Mutating a nanobody against a schistosome dynein light chain

The target is dynein light chain from Schistosomatidae.

Target sequence: MSFGKAVVKNADMEPVMQEDAVQIAAVAREKYEVDKDIATYIKQHFDRKYGRTWHCIVGKQYGSDVSHEERSFIYFFLGDRAILLYKSG

Starting nanobody, numbered sequentially along the chain: QVQLVESGGGMVQPGGSLRLSCAASGFTFSDYFMSWVRRAPGKGPEWVSTIGRGGLLTYYADSVKGRFTISRDNAKNTLYLQMNSLKPEDTALYYCARNAKGSKSIKDFDHWGQGTQVTVSS

In silico complex, binder last:
Amino acid sequence: MSFGKAVVKNADMEPVMQEDAVQIAAVAREKYEVDKDIATYIKQHFDRKYGRTWHCIVGKQYGSDVSHEERSFIYFFLGDRAILLYKSG
Amino acid sequence: QVQLVESGGGMVQPGGSLRLSCAASGFTFSDYFMSWVRRAPGKGPEWVSTIGRGGLLTYYADSVKGRFTISRDNAKNTLYLQMNSLKPEDTALYYCARNAKGSKSIKDFDHWGQGTQVTVSS
């Protein structure tokens, strides 16, 4: 992958699902340059595969505090982007 | 007839480097998470690192973070562990293990190699 390995900072998520998150994020970053488009791609994939409702934030630097469903949260870096993905609602 | 065969162990001085390899056969290598586990003299097994099926997702024990790098080559059915800045505490028998669940818990690893010895001493 052109962005190197993912570094998971915090997760409450099954390992196979964490791998799916990292994999789809790598695809999204190859397809799109705008952070919002990257986030949309990841979120839509998770909504389709794991059911609604997922939220995704992509950026270089940001703070966050979210409430999430059990086993449905991951925060990781892929290259120079921090990616937050979680299910709530 | 799952087989996992480790190699690349040896003796090295503190601060040195080694690269371990694990050749896999008898299963579809790319379908599995793979892990390294080590057993120091007189101690039980310690999980070292796990890598996801595609090679992007990696996890490390705190004791090796920043010094060890796990990787895999699915075309060659081979798992690797690059070990840098080695310490006497890293002396152990290093095992390659198939990790069906992607777990850090060694109880979930279903196939193991025979191990390769790493000895770090002056």

All structures and binding outcomes here are computed by a model, and none has been measured.

When we put I51P into the binder, predicted affinity for the target falls sharply. Ile51, in CDR2, only grazes target Lys5, yet the proline design has no reliable bound position. So small a contact hardly explains the loss. Proline restricts the backbone and removes an amide hydrogen, so it probably distorts the start of CDR2. The starting design remains the parent, the best so far and the base for the next mutation.

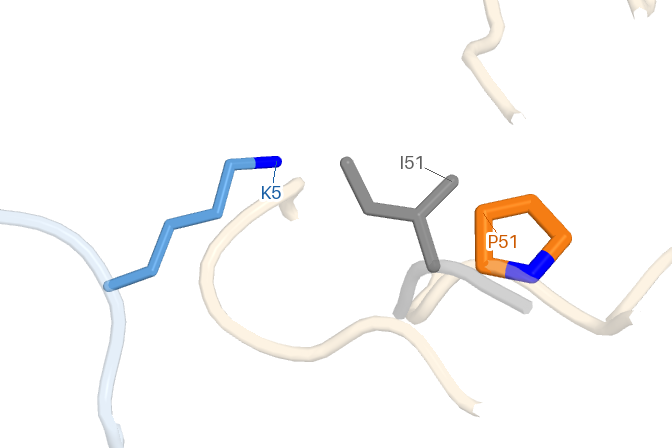
I51P near target Lys5, with the old side chain in gray, the new one in orange and the target in blue. Here and below, any dashes link polar atoms that lie close in one sampled model; only those that persist from model to model count as bonds in the text.

If we introduce L57R, we see much looser predicted binding. The parent's Leu57, in CDR2, rests against Gln18 and Glu19 on a target helix, while with arginine the model cannot place the binder with confidence. A positive charge beside Glu19 might look attractive, but the site seems to need a compact nonpolar side chain. Leu57 stays.

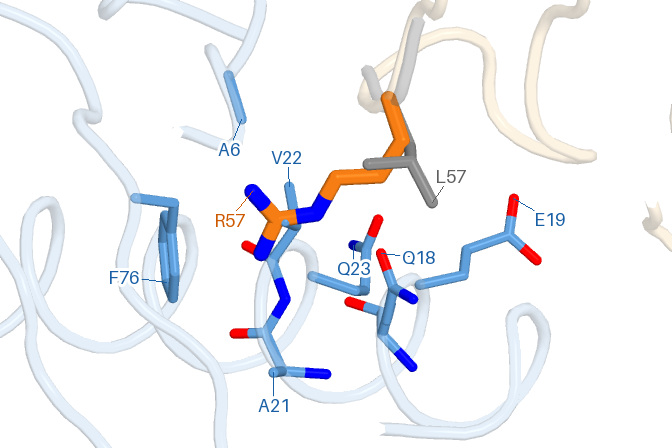
L57R laid onto the parent's pose, among target residues including Gln18, Glu19, Val22 and Phe76.

G52Q+T58L strengthens predicted binding to the target. In CDR2, Gly52 hardly reaches target Glu19, whereas Gln52 lies against it and hydrogen bonds to it. Thr58 leans on target Lys5, whereas Leu58 packs against Val7 and pairs its backbone with those of Ala6 and Val8, as neighboring strands do in a sheet. Binder Leu57 gains contact with target Val8 and Val22, and binder Tyr60 with Val7, although binder Arg53 gives up its packing and backbone hydrogen bond to Glu19. A closer fit along the target strand may explain the gain, but the two mutations cannot be credited separately. This design becomes the parent.

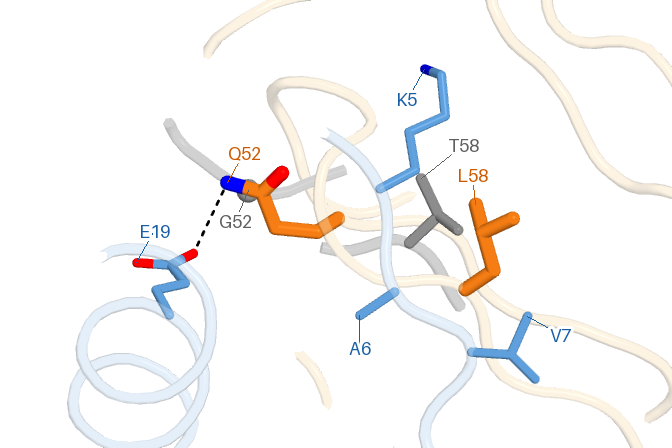
G52Q+T58L with target Lys5, Ala6, Val7 and Glu19.

When we put Y59F into the binder, computed affinity falls. Tyr59, in CDR2, touches target Val8 and Gln18 and hydrogen bonds to the latter. Phenylalanine keeps only the Val8 contact, and new packing between binder Leu56 and target Glu19 does not make up the difference. The hydroxyl appears to tie this ring to the target helix, and the parent keeps it.

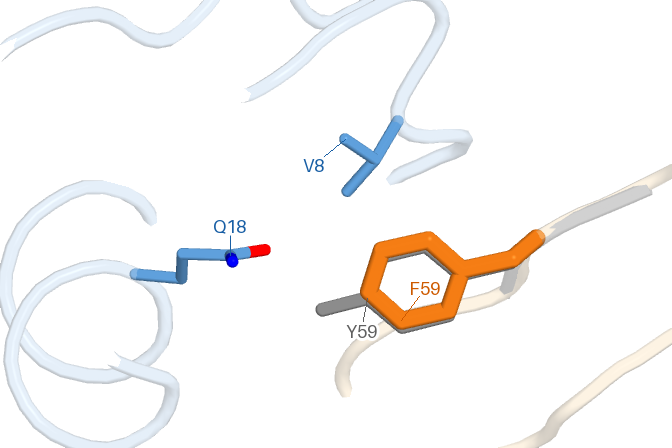
Y59F with target Val8 and Gln18.

If we introduce L57K, modelled binding becomes far looser. The parent's Leu57 now nestles between Val8 on the target strand and Gln18, Glu19 and Val22 on the helix. Lysine, like arginine, leaves no dependable pose, which suggests that burying a charge here costs more than the nearby glutamate can repay. The parent is unchanged.

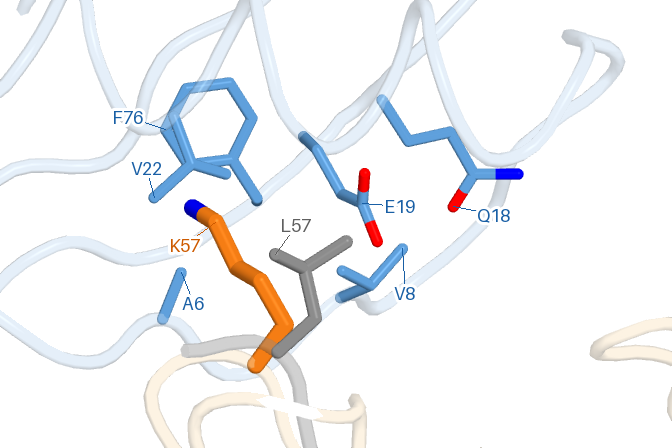
L57K laid onto the parent's pose, among target residues including Val8, Gln18, Glu19 and Val22.

G55D+G102F greatly weakens predicted binding. In the parent, Gly55 of CDR2 makes a backbone hydrogen bond to target Lys5, and Gly102 of CDR3 just brushes target Pro15. The mutant's placement is too uncertain to read contacts from. Either glycine may allow a loop shape that a larger residue resists, but this design cannot tell us which. Neither mutation is kept.

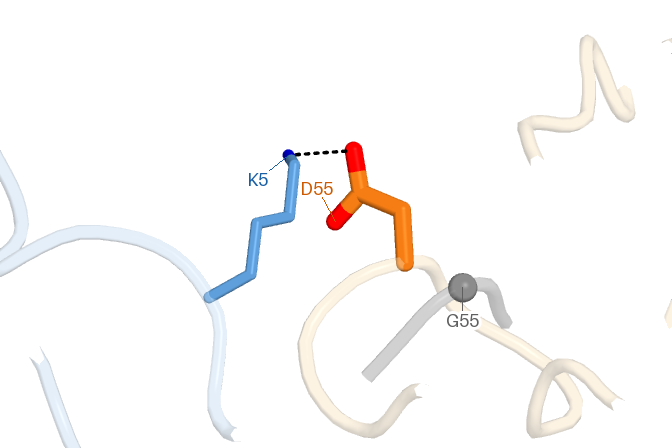
G55D with target Lys5.

When we put G55W+L57H into the binder, expected affinity drops steeply. The model finds no convincing complex in place of the one where Gly55 bonds to target Lys5 and Leu57 fills the space between strand and helix. A polar histidine ring plausibly suits that space poorly, in line with the other Leu57 replacements, though the bulk of tryptophan could also disturb CDR2. The parent stands.

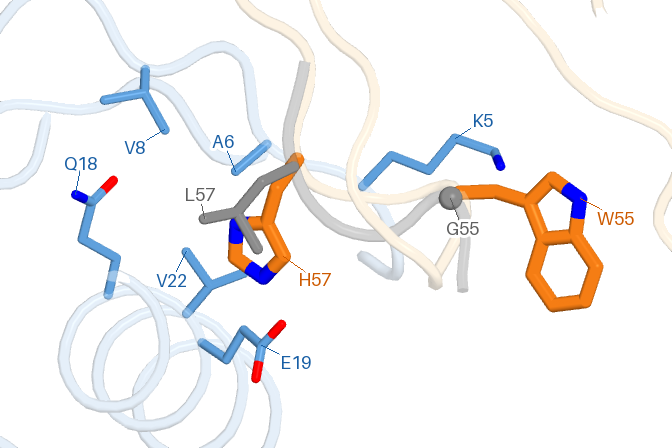
G55W+L57H laid onto the parent's pose, with target Lys5, Ala6, Val8, Gln18, Glu19 and Val22.

If we introduce I106F, predicted binding stays about level. Neither isoleucine nor phenylalanine at this CDR3 position keeps a lasting contact with the target, so the larger ring apparently has nothing to add. The parent retains Ile106.

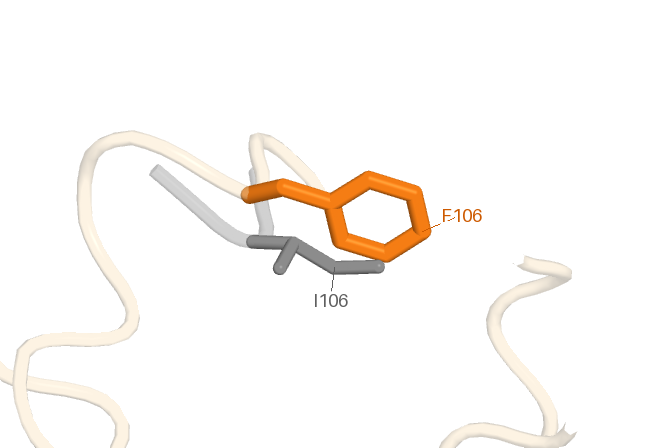
I106F, with no target residue near enough to draw.

Q52G+L56I weakens modelled binding. Returning to Gly52 removes that position's hydrogen bond and packing with target Glu19. Also in CDR2, Ile56 preserves the leucine's backbone pairing with target Ala6 and its contact with Val22, but loses Gln23. Binder Arg53 recovers its earlier Glu19 contacts and binder Phe33 meets target Pro15, without rescuing the design. Both mutations shed contacts, so either could be responsible, and both are dropped.

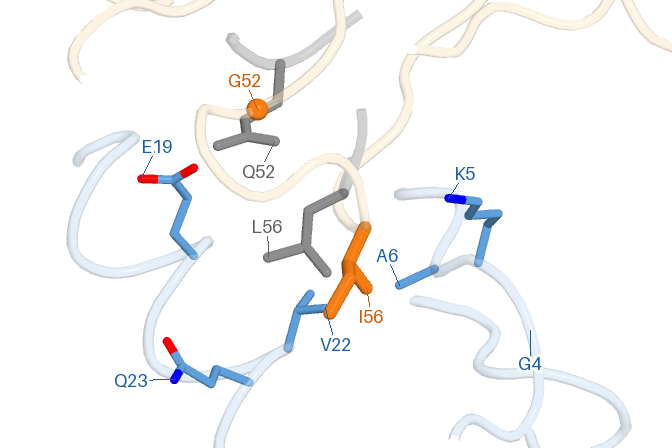
Q52G+L56I with target residues including Ala6, Glu19, Val22 and Gln23.

When we put G55N+L58W into the binder, predicted affinity falls a long way. The parent holds target Lys5 through the Gly55 backbone and Ala6 to Val8 through Leu58, while the mutant has no trustworthy pose. Tryptophan may be too large to lie over Val7, or asparagine may alter the CDR2 turn. We continue from the same parent.

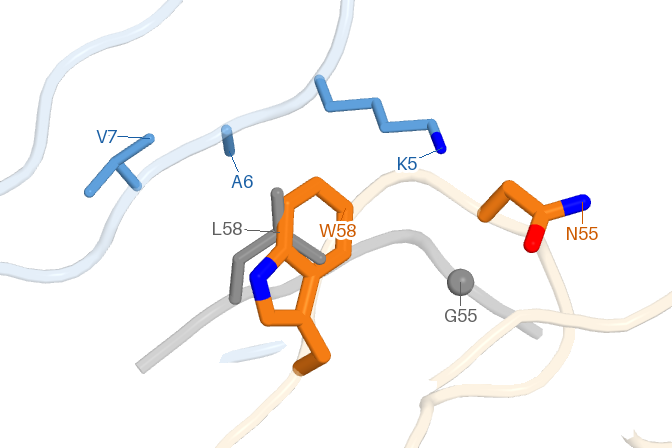
G55N+L58W with target Lys5, Ala6 and Val7.

If we introduce L56I+K104D, we see looser computed binding. Ile56 still pairs with target Ala6 and touches Gln23, but trades Val22 for Gly4. Position 104, in CDR3, has no stable target contact as either lysine or aspartate. The visible change is thus at position 56, although an effect of the charge reversal cannot be excluded. Neither mutation carries forward.

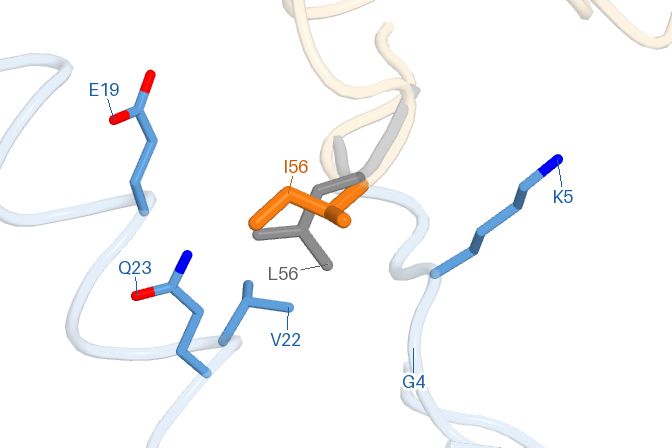
L56I with target Gly4, Lys5, Glu19, Val22 and Gln23.

L58Q severely weakens predicted binding. Leu58 covers target Val7 while its backbone bonds to Ala6 and Val8, and with glutamine the model no longer settles on a pose. Glutamine could in principle make the same backbone bonds, so the side chain seems to matter, perhaps because nonpolar packing holds the paired strands together. Leu58 stays.

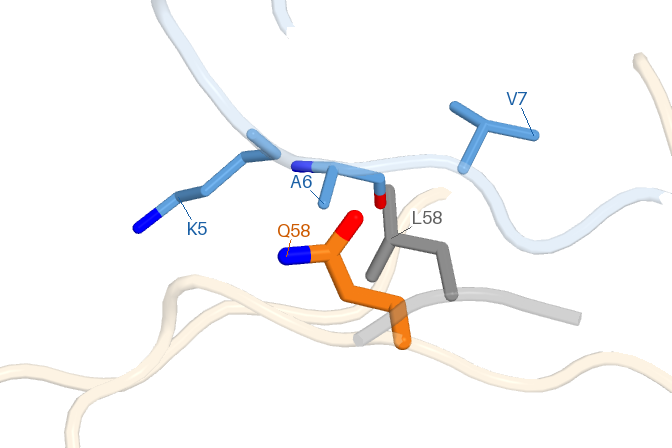
L58Q with target Lys5, Ala6 and Val7.

When we put L56V+L57Y into the binder, modelled affinity plunges. The parent's two leucines both touch target Val22 and between them cover Val8, Gln18, Glu19 and Gln23. The mutant cannot be placed reliably. Valine may be too short to reach the helix and tyrosine too large to fit beside it, but their effects are not separated. The parent is retained.

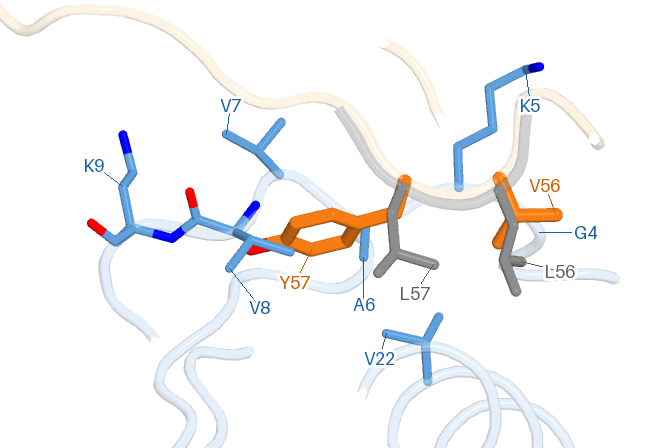
L56V+L57Y laid onto the parent's pose, with target Gly4 through Lys9 and Val22.

If we introduce K104H, we see tighter predicted binding. Neither the lysine nor the histidine makes a persistent target contact in these structures, so the contacts do not explain the gain. This design becomes the parent, carrying G52Q+T58L+K104H.

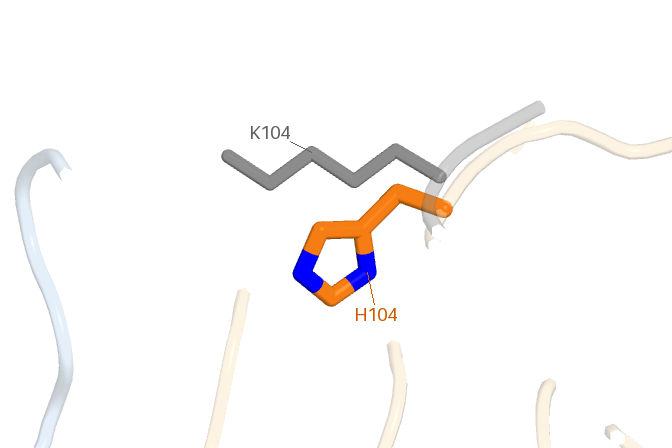
K104H, with no target residue near enough to draw.

K107F strengthens computed binding. This CDR3 position has no steady hold on the target before or after the mutation. However, binder His104 now packs against and hydrogen bonds to target Glu14, and makes a backbone hydrogen bond with Arg71, both in target loops. Phe107 probably acts indirectly, favoring a CDR3 shape that brings His104 within reach. The mutation joins the parent.

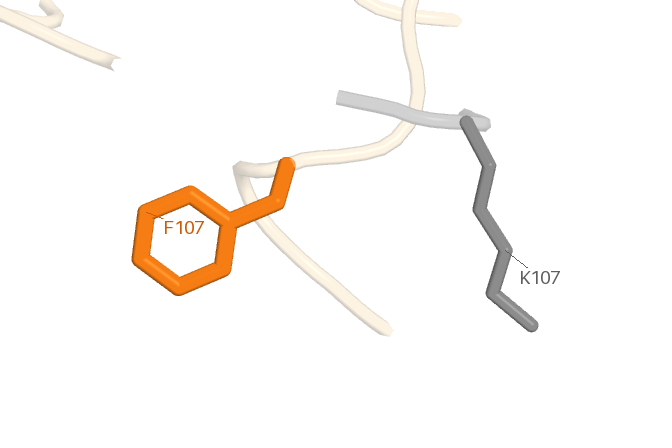
K107F, with the old binder laid onto the new pose and no target residue near enough to draw.

When we put G55Q+H104Q into the binder, predicted affinity falls sharply. Gln55 keeps the backbone hydrogen bond to target Lys5. Gln104 merely rests on target Arg71, losing the histidine's bond there and its hold on Glu14. Binder Leu58 also slips off target Val7. New packing of binder Phe33 and Ile106 on target Pro15, and a backbone bond from binder Arg53 to Glu19, do not compensate. Both CDR2 and CDR3 lose contacts, so either mutation may contribute, and neither is kept.

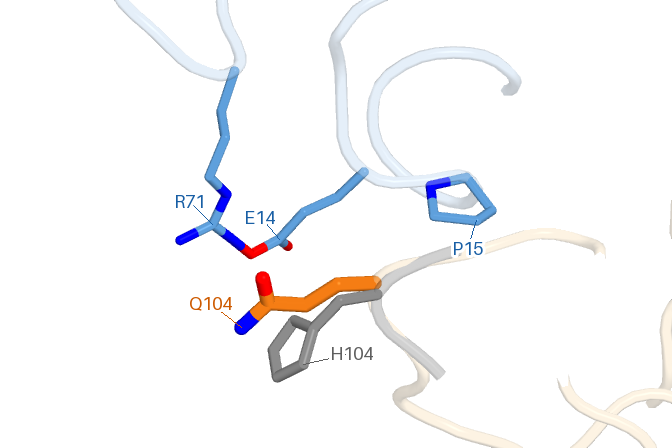
H104Q with target Glu14, Pro15 and Arg71.

If we introduce L58M+I106Y, expected binding is much looser. The parent's Leu58 lies along the target strand at Val7, while Ile106 only skims target Pro15. The mutant yields no credible complex. Since position 106 tolerated phenylalanine in an earlier parent and position 58 did not tolerate glutamine, the flexible methionine is the likelier cause, though it is not tested alone. The parent stands.

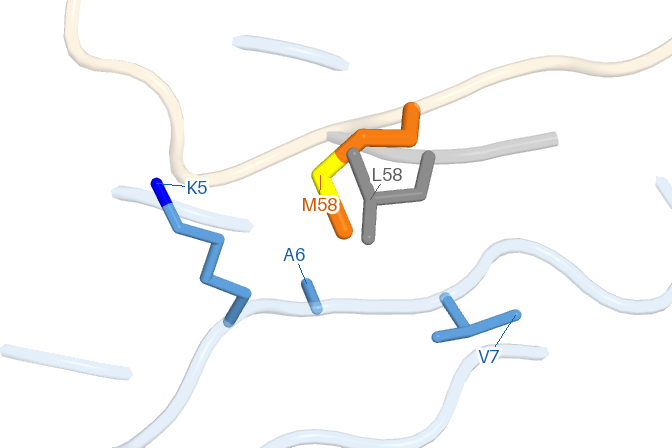
L58M with target Lys5, Ala6 and Val7.

F33H weakens predicted binding. Phe33, in CDR1, presses against target Glu19, whereas histidine makes only glancing contact with Glu19 and Pro15. The smaller, more polar ring seems to cover the helix less well, and it gains no hydrogen bond to the glutamate in return. Phe33 stays.

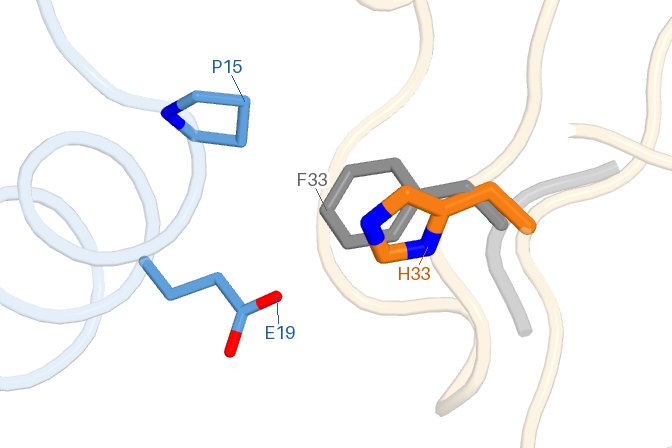
F33H with target Pro15 and Glu19.

When we put L56I alone into the binder, modelled affinity falls. The backbone pairing with target Ala6 survives, but the packing on Val22 and Gln23 is gone. Every Ile56 design loses at least part of this helix contact, which suggests that a side chain branching next to the backbone fits less well than leucine. The parent keeps Leu56.

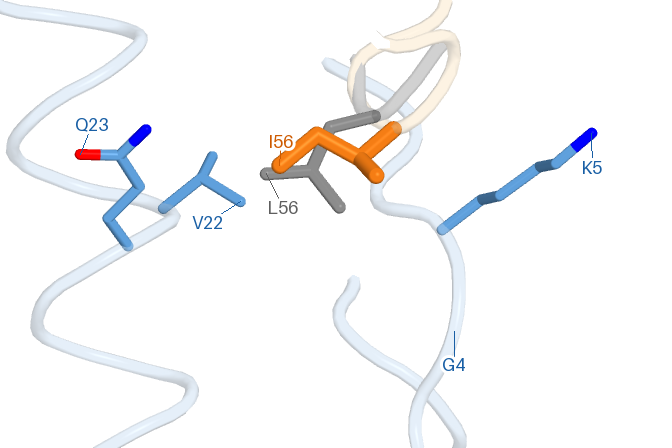
L56I with target Gly4, Lys5, Val22 and Gln23.

The best design overall is G52Q+T58L+K104H+K107F. It is predicted to bind far better than the starting nanobody, and its interface is modelled with confidence.

Final sequence: QVQLVESGGGMVQPGGSLRLSCAASGFTFSDYFMSWVRRAPGKGPEWVSTIQRGGLLLYYADSVKGRFTISRDNAKNTLYLQMNSLKPEDTALYYCARNAKGSHSIFDFDHWGQGTQVTVSS

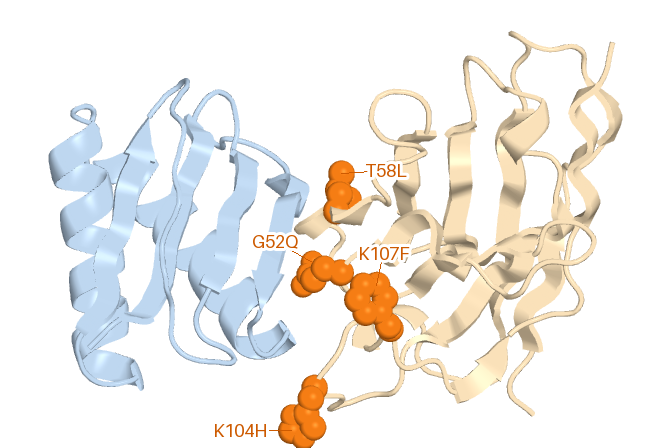
The whole final complex, with the target in pale blue, the binder in pale orange and the side chains changed by G52Q+T58L+K104H+K107F as orange spheres.

The predictions favor a binder whose CDR2 pairs its backbone with the target strand at Ala6 and Val8 and presents three consecutive leucines. Leu56 reaches target Val22 and Gln23, Leu57 fills the space between strand and helix, and Leu58 covers target Val7 alongside binder Tyr60. Around this core they favor polar partners for the helix: a tyrosine at binder position 59 for target Gln18, and Gln52 and Arg53 for a hydrogen bond and a salt bridge to target Glu19, with the nonpolar ring of binder Phe33 packed against it. In CDR3 they favor His104 facing target Glu14 and Arg71, apparently helped by Phe107.

On the binder, the predictions argue against proline at 51, charge at 57, a polar side chain at 58, isoleucine at 56, histidine at 33 and loss of the hydroxyl at 59. Gly55 is also safest left alone: every design that replaces it is predicted to bind far worse, although each carries a second mutation that could be the cause.